# A nanobody against a HigA-family antidote protein

The target is an addiction module antidote protein of the HigA family, from Alphaproteobacteria, possibly a single domain of it. The binder is a 122-residue nanobody, numbered sequentially rather than by an antibody scheme. All structures here, and all verdicts on whether a change helps, harms or preserves binding, come from computation rather than measurement.

Target sequence: MARIVSRCPTHPGALLREDVIPATERSKAEIARLLGISRQHLYDILAERKPVSPEVGVRLGKLFGNGPGLWIRMQAAYDEW

Starting design: EVQLQASGGGFVQPGGSLRLSCAASGSISSLILVGWFRQAPGKEREFVSAIIIKRPDESYYADSVKGRFTISRDNSKNTVYLQMNSLRAEDTATYYCAPGNLSRIDGGYDYWGQGTQVTVSS

Co-folded model of the target and the binder:
Amino acid sequence: MARIVSRCPTHPGALLREDVIPATERSKAEIARLLGISRQHLYDILAERKPVSPEVGVRLGKLFGNGPGLWIRMQAAYDEW
Amino acid sequence: EVQLQASGGGFVQPGGSLRLSCAASGSISSLILVGWFRQAPGKEREFVSAIIIKRPDESYYADSVKGRFTISRDNSKNTVYLQMNSLRAEDTATYYCAPGNLSRIDGGYDYWGQGTQVTVSS
């Protein structure tokens, strides 16, 4: 997992905000409900103010069908910065 | 919308190597991330590796492949590669490349394109 990092790694919230959620054509309120978190919690993740916790990462992986690994790895790299 | 197509699979002996290619139908620079995922029969699709398109030195690997697989992008060719070394029987799966989205929210179809089969057997 450790890699040479010369700048802040990409927060998984950026991927959600810019790519994943827009592709669903669903409201952020609906996405928050499906993830089992508040709308404000989701907004904080998308604004990169709060992390994707391991629990939320698992739910993202199930909801979007790409498994938890992507989300957990991205957040871990961001946290090590 | 950029569509991605995986290719380069085949049969290989344990310890062997293969390089998979992920070719984009449009400019890959419009994507944030390209990932490799794999699915063996009867199992859920799992994350293998990903690369941040605008930051190619930023890549991620599942623990099971780290040190054996390398993801890369060729700046001159609209393509992402997955170099797979030291292959094991457990790596046998259909491999897909996809942008970092694609959803199954409606319980319905998500579009991953066709995959490429990798079979590792003695």

The nanobody engages the target with all three loops and part of its framework. In CDR1, I32 and L33 meet the target's L15, with I32 also reaching E18 and D19. In CDR2, R55 and D57 lie by the target's R7, and E58 hydrogen-bonds to its T10. Framework residues F37, F47, Y60 and W112 cover the target's surface from N66 to A77. In CDR3, N101 rests against the target's D19, I105 lies among its T24, R26, L63 and F64, and D106 forms a salt bridge with R26.

Each round mutates the best design so far and is compared with it.

## The loops facing F64 and R7

Round 1 combines L102G and R104G in CDR3. L102 has no lasting contact with the target, and R104 only grazes its L63 and F64. The pair is computed to be unfavorable and is dropped. The glycines make only faint contacts, and the nanobody settles differently. Added loop flexibility may be the cost, though neither mutation is tested alone.

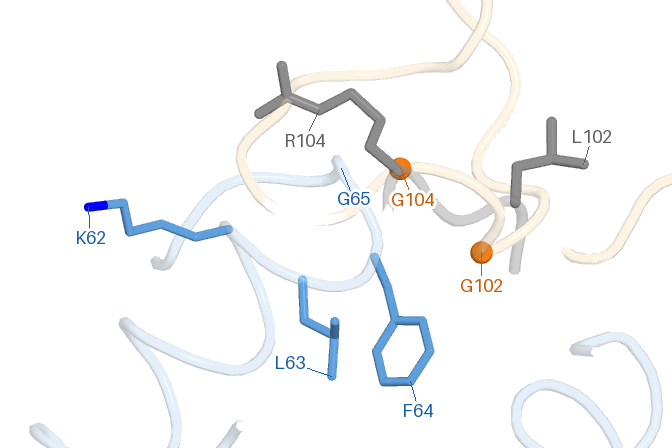
L102G and R104G beside target residues K62 to G65, with old side chains gray, new ones orange and the target's residues blue. Only one of the repeated predictions is pictured each time, with dashes for its possible hydrogen bonds; the text goes by what most predictions agree on, which may be fewer bonds.

Round 2 makes R55K in CDR2. The arginine hydrogen-bonds to the target's T10 and C8 backbone, but also presses against the like-charged R7. Predicted binding is improved, and K55 is carried forward. The lysine merely brushes R7, while the binder's L33 gains contact with the target's L70 and the N101 backbone bonds to D19. Easing the repulsion probably outweighs the lost hydrogen bonds.

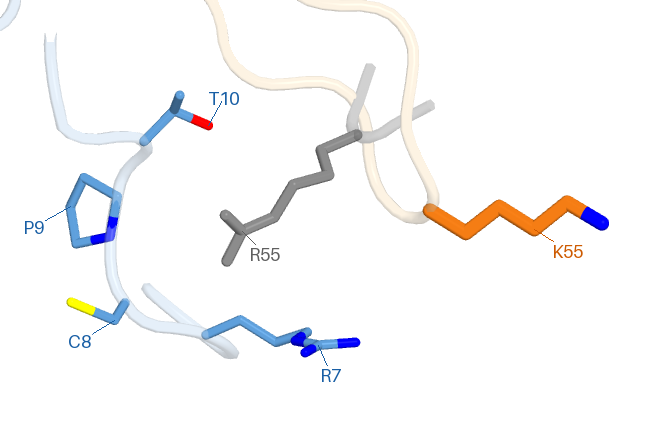
R55K beside the target's R7, C8, P9 and T10.

In round 3, I105L alters a side chain nestled among the target's T24, R26, L34, L63 and F64. The variant is predicted to bind worse. Leucine keeps these partners except L34. The two residues are isomers, so the site seems sensitive to where the side chain branches.

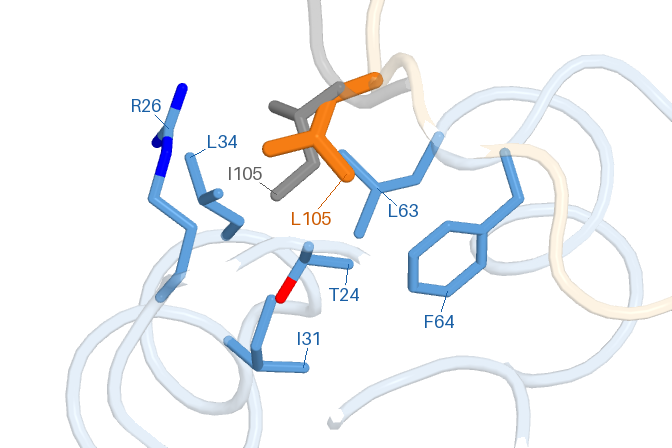
I105L among the target's T24, R26, I31, L34, L63 and F64.

Round 4 tries K54L, replacing a lysine that lightly touches the target's C8 and T10. It is predicted to be severely damaging, and the complex can no longer be modelled with confidence. The lysine's faint contacts do not explain so large an effect.

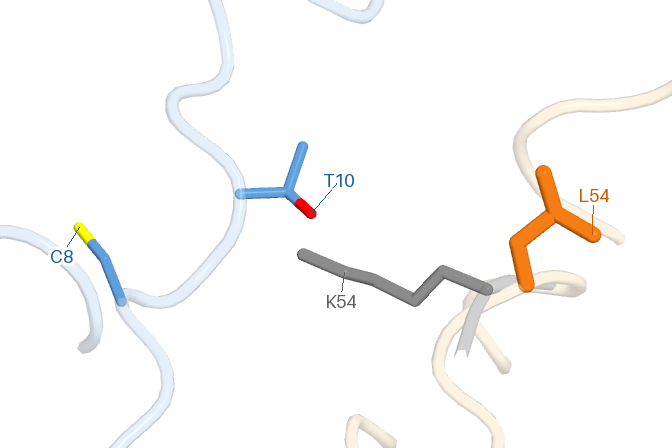
K54L near the target's C8 and T10.

## Across the face from T10 to R26

Round 5 pairs I32G with E58D. I32 lies against the target's E18 and D19, while E58 contacts P9 and bonds to both the side chain and backbone of T10. Predicted binding is sharply reduced. G32 hardly reaches D19, and D58 retains only the bond to the T10 side chain. Both mutations shorten a contacting residue, and either could be responsible.

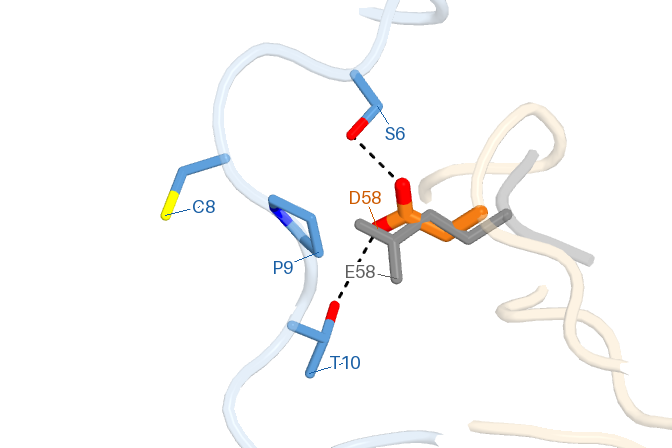
E58D beside the target's S6, C8, P9 and T10.

Round 6 introduces A50I, where the alanine just reaches the target's L70. The change is computed to be strongly unfavorable. I50 does make firm contact with L70, but the binder's L33 loses its own. A branched side chain probably crowds this spot, displacing a neighbor instead of filling a cavity.

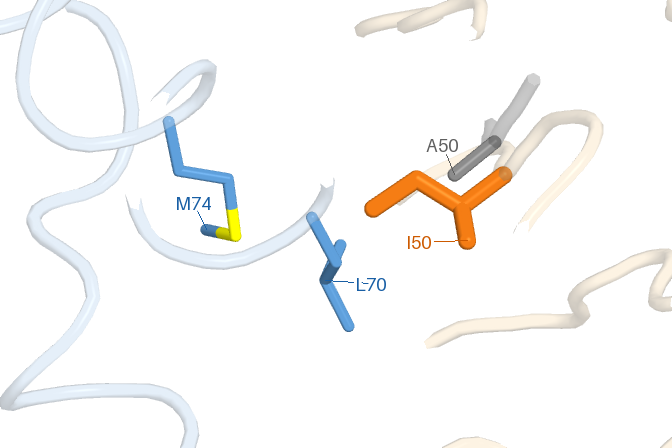
A50I next to the target's L70 and M74.

N101H and I105D come together in round 7. N101 touches the target's D19 and bonds to it through the backbone, and I105 occupies the site by L34, L63 and F64. This design is predicted to bind far worse. H101 moves to V20 and A23. D105 bonds to T24 and forms a salt bridge with R26, but leaves the hydrophobic residues and approaches the like-charged E25. The new polar contacts seem poor compensation, although the histidine may share the blame.

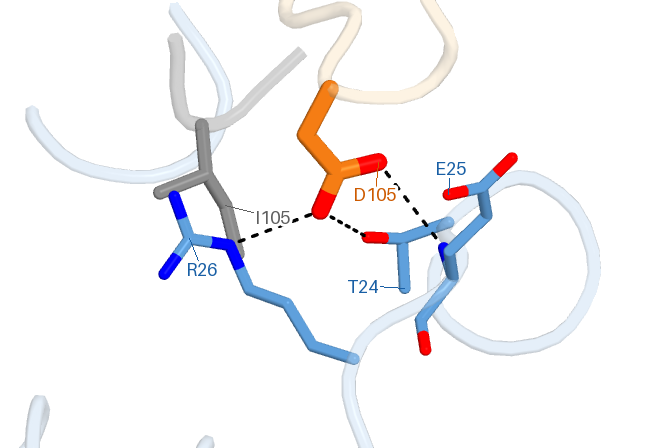
I105D by the target's T24, E25 and R26, with the old binder laid onto the new pose.

Round 8 makes I105V, trimming the isoleucine that spans the target's T24, R26, L34, L63 and F64. Predicted binding is reduced. Valine holds no lasting contact with the target. Taken with the leucine result, this suggests that the site needs both isoleucine's length and its branching.

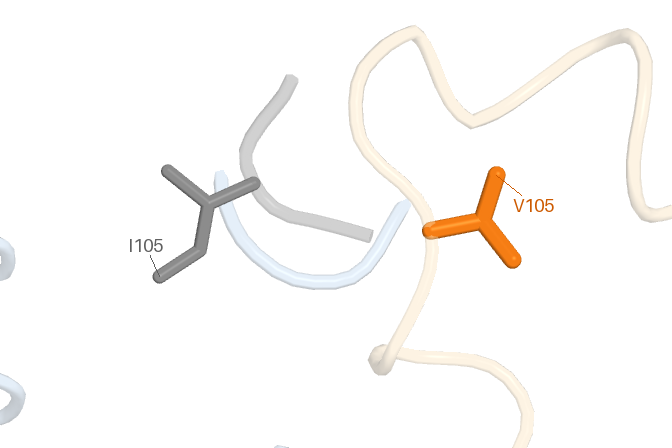
I105V, with the old binder laid onto the new pose and no target residue near enough to draw.

## Around D19

In round 9, I32H replaces the isoleucine lying against the target's E18 and D19. The mutation is predicted to be tolerated, with no clear gain, so I32 stays. Histidine keeps both contacts and hydrogen-bonds to D19, as does the N101 side chain. This acidic edge apparently accepts a polar neighbor, but the new bonds may only repay the cost of shedding water.

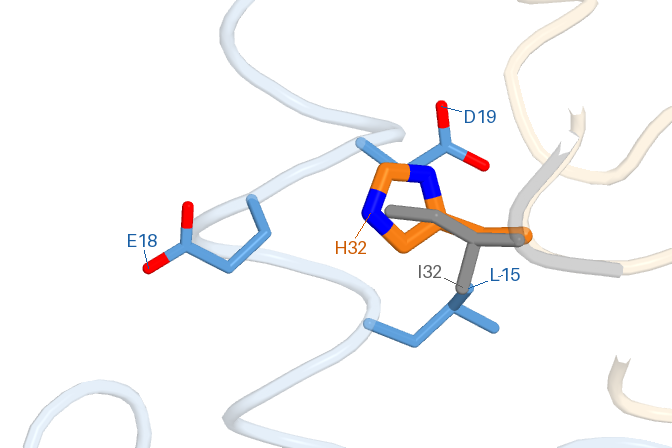
I32H beside the target's L15, E18 and D19.

Round 10 combines I52L and N101L. I52 contacts the target's M74, and N101 sits at D19. The combination is predicted to be highly damaging. L52 trades M74 for T10, while L101 spreads over D19, V20 and A23 without the backbone hydrogen bond. Covering a carboxylate with a nonpolar group could be costly, as could leaving M74.

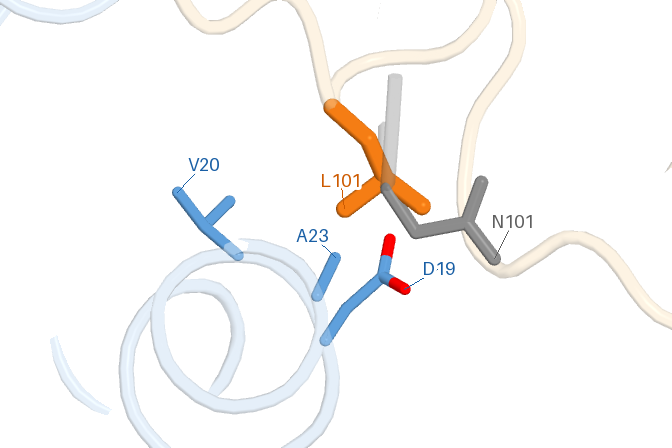
N101L against the target's D19, V20 and A23.

Round 11 applies K54M and R104V to peripheral residues, the lysine skimming the target's C8 and T10 and the arginine its L63 and F64. Predicted binding is greatly reduced. M54 finds no stable partner and V104 makes only glancing contacts. The binder's N101 also loses its bond to D19, and I105 slips from T24 and L34. As in round 4, a nonpolar residue replaces K54, which hints that its charge matters, though the valine clouds the comparison.

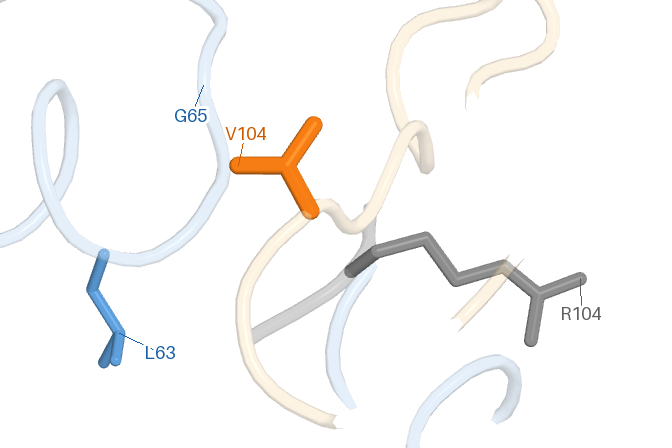
R104V near the target's L63 and G65.

## The R7 edge and the D19 helix

Round 12 makes K55F, where the lysine only brushes the target's R7. The mutation is predicted to be advantageous and joins the best design so far. F55 lies against R7, the binder's E58 gains a salt bridge to that arginine, and N101 now bonds to D19 through its side chain instead of its backbone. Arginine, lysine and phenylalanine form a plausible series: a close like charge, a more distant one, then a neutral ring that can suit a neighboring cation.

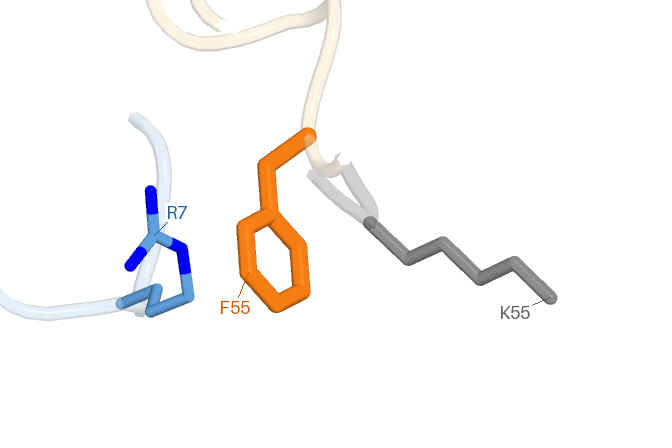
K55F beside the target's R7.

Round 13 tests N101F with R104I. N101 bonds to the target's D19 and touches A23, while R104 rests against G65. The pair is computed to be very unfavorable, and no reliable binding arrangement emerges. Phenylalanine cannot replace the asparagine's hydrogen bond and may be too bulky, but that remains conjecture.

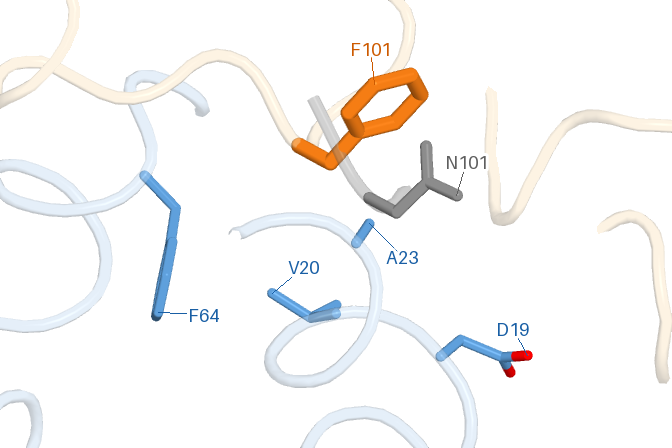
N101F with the target's D19, V20, A23 and F64.

In round 14, L33H accompanies N101K. L33 contacts the target's L15 and L70, and N101 is bonded to D19. The result is predicted to bind much worse. H33 bonds to D19 but gives up L70, and K101 lies by D19 without forming a salt bridge. Several of the binder's aromatic contacts also lapse. Hydrophobic contact seems to have been traded away with little electrostatic return.

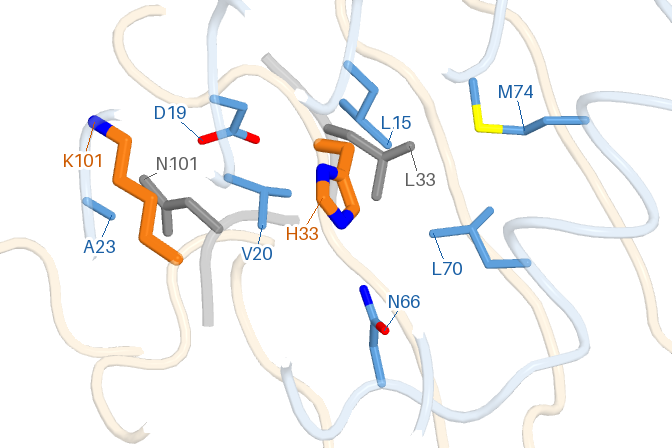
L33H and N101K among the target's L15, D19, V20, A23, N66, L70 and M74.

Round 15 makes E58F alone. The glutamate pairs with the target's R7, touches P9 and hydrogen-bonds to T10. Predicted binding is drastically reduced, and the nanobody's placement becomes uncertain. A phenyl ring can supply neither the salt bridge nor the hydrogen bonds, so E58 is probably a polar anchor.

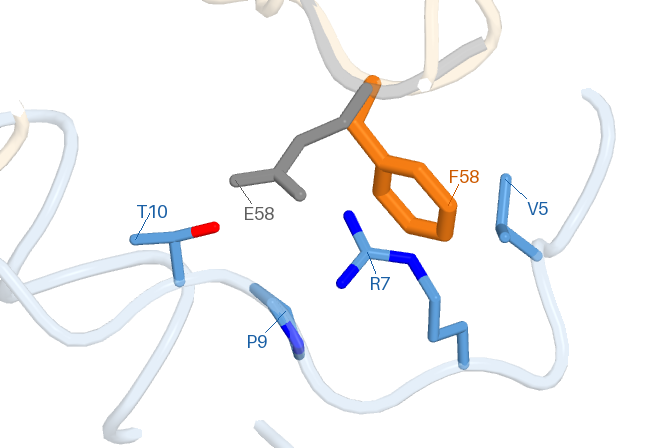
E58F by the target's V5, R7, P9 and T10, with the variant laid onto the earlier design's pose.

Round 16 introduces N101Y and L102Y. N101 engages the target's D19 and A23, while L102 grazes F64. Together they are predicted to be severely damaging. Y101 reaches only V20, Y102 holds no contact, and the nanobody shifts, breaking the salt bridge from its D106 to the target's R26. The loop probably cannot fit both rings in its former position.

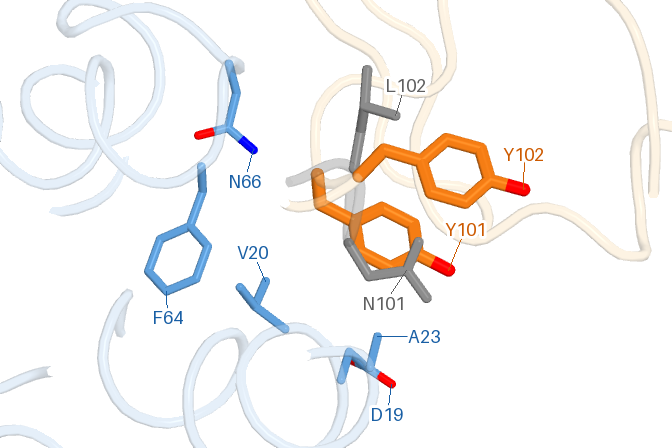
N101Y and L102Y near the target's D19, V20, A23, F64 and N66.

## CDR3 along V20 and F64

Round 17 combines F55K and G100L. F55 lies against the target's R7, and G100 is only loosely in touch with D19, V20 and N66. The design is predicted to bind better, and both mutations are kept. L100 settles against V20 and N66, the binder's I32 gains L15 and V20, and K55 just brushes T10. This sequence differs from the round 2 design only by G100L and surpasses even that design's successor, so the leucine earns the credit. It likely fills space that glycine leaves empty.

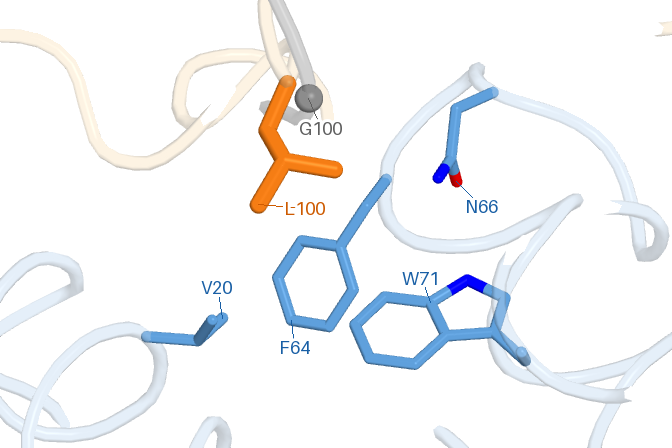
G100L among the target's V20, F64, N66 and W71, with the old binder laid onto the new pose.

Round 18 pairs R104I with D106E. R104 now bonds to the target's K62 backbone and lies along L63 to G65, while D106 pairs with R26. Predicted binding is essentially unchanged, and the pair is not adopted. I104 takes over contacts with T24 and R26 from I105, and E106 exchanges the salt bridge for contact with L34. The loop seems to redistribute its contacts without net gain.

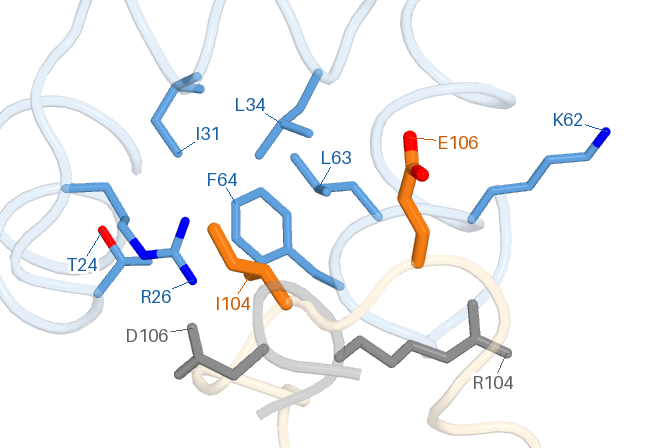
R104I and D106E among the target's T24, R26, I31, L34, K62, L63 and F64.

Round 19 makes L102D, where the leucine now rests against the target's A23 and F64. The mutation is computed to be strongly unfavorable. Aspartate makes no lasting contact, and the binder's R104 loses its hold on K62 and G65. A carboxylate likely prefers water to this nonpolar patch and disturbs the neighboring loop.

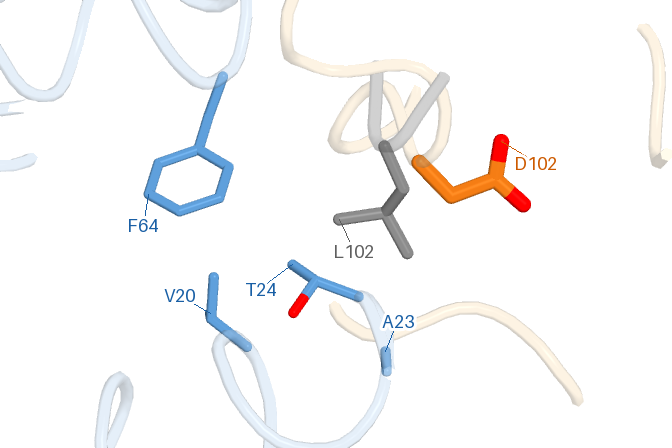
L102D near the target's V20, A23, T24 and F64.

## The assembled interface

The best design overall comes from round 17 and differs from the start by R55K and G100L. It is predicted to bind far better than the starting design, and its interface is modelled with confidence. Here the binder's K54 forms a salt bridge with the target's D19, a possible clue to the earlier results at that position.

Final design: EVQLQASGGGFVQPGGSLRLSCAASGSISSLILVGWFRQAPGKEREFVSAIIIKKPDESYYADSVKGRFTISRDNSKNTVYLQMNSLRAEDTATYYCAPLNLSRIDGGYDYWGQGTQVTVSS

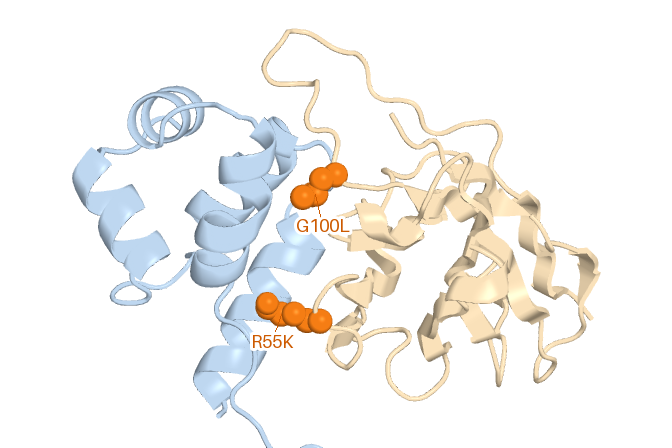
The whole final complex, with the target pale blue, the binder pale orange and the side chains that differ from the start as orange spheres.

## What the target wants

The predictions favor closely fitted hydrophobic contacts from CDR3: leucine at binder position 100 against the target's V20 and N66, leucine at 102 against A23 and F64, and isoleucine at 105 by L34 and L63. Around the target's L70, they favor a small residue at 50, alongside the binder's L33, F47, I52 and Y60.

Among polar residues, they favor keeping E58 for the target's R7 and T10, and K54 near D19. Asparagine also looks safest at 101, since every replacement fares much worse, though always alongside another mutation. Position 55 does better with lysine than with arginine, and better still with phenylalanine, which is untested together with L100. Position 32 accepts histidine, and 104 and 106 tolerate a joint change.

The predictions argue against crowding a positive charge onto the target's R7, adding bulk at binder position 50, placing carboxylates against the nonpolar surface around F64, and exchanging polar anchors for hydrophobic side chains.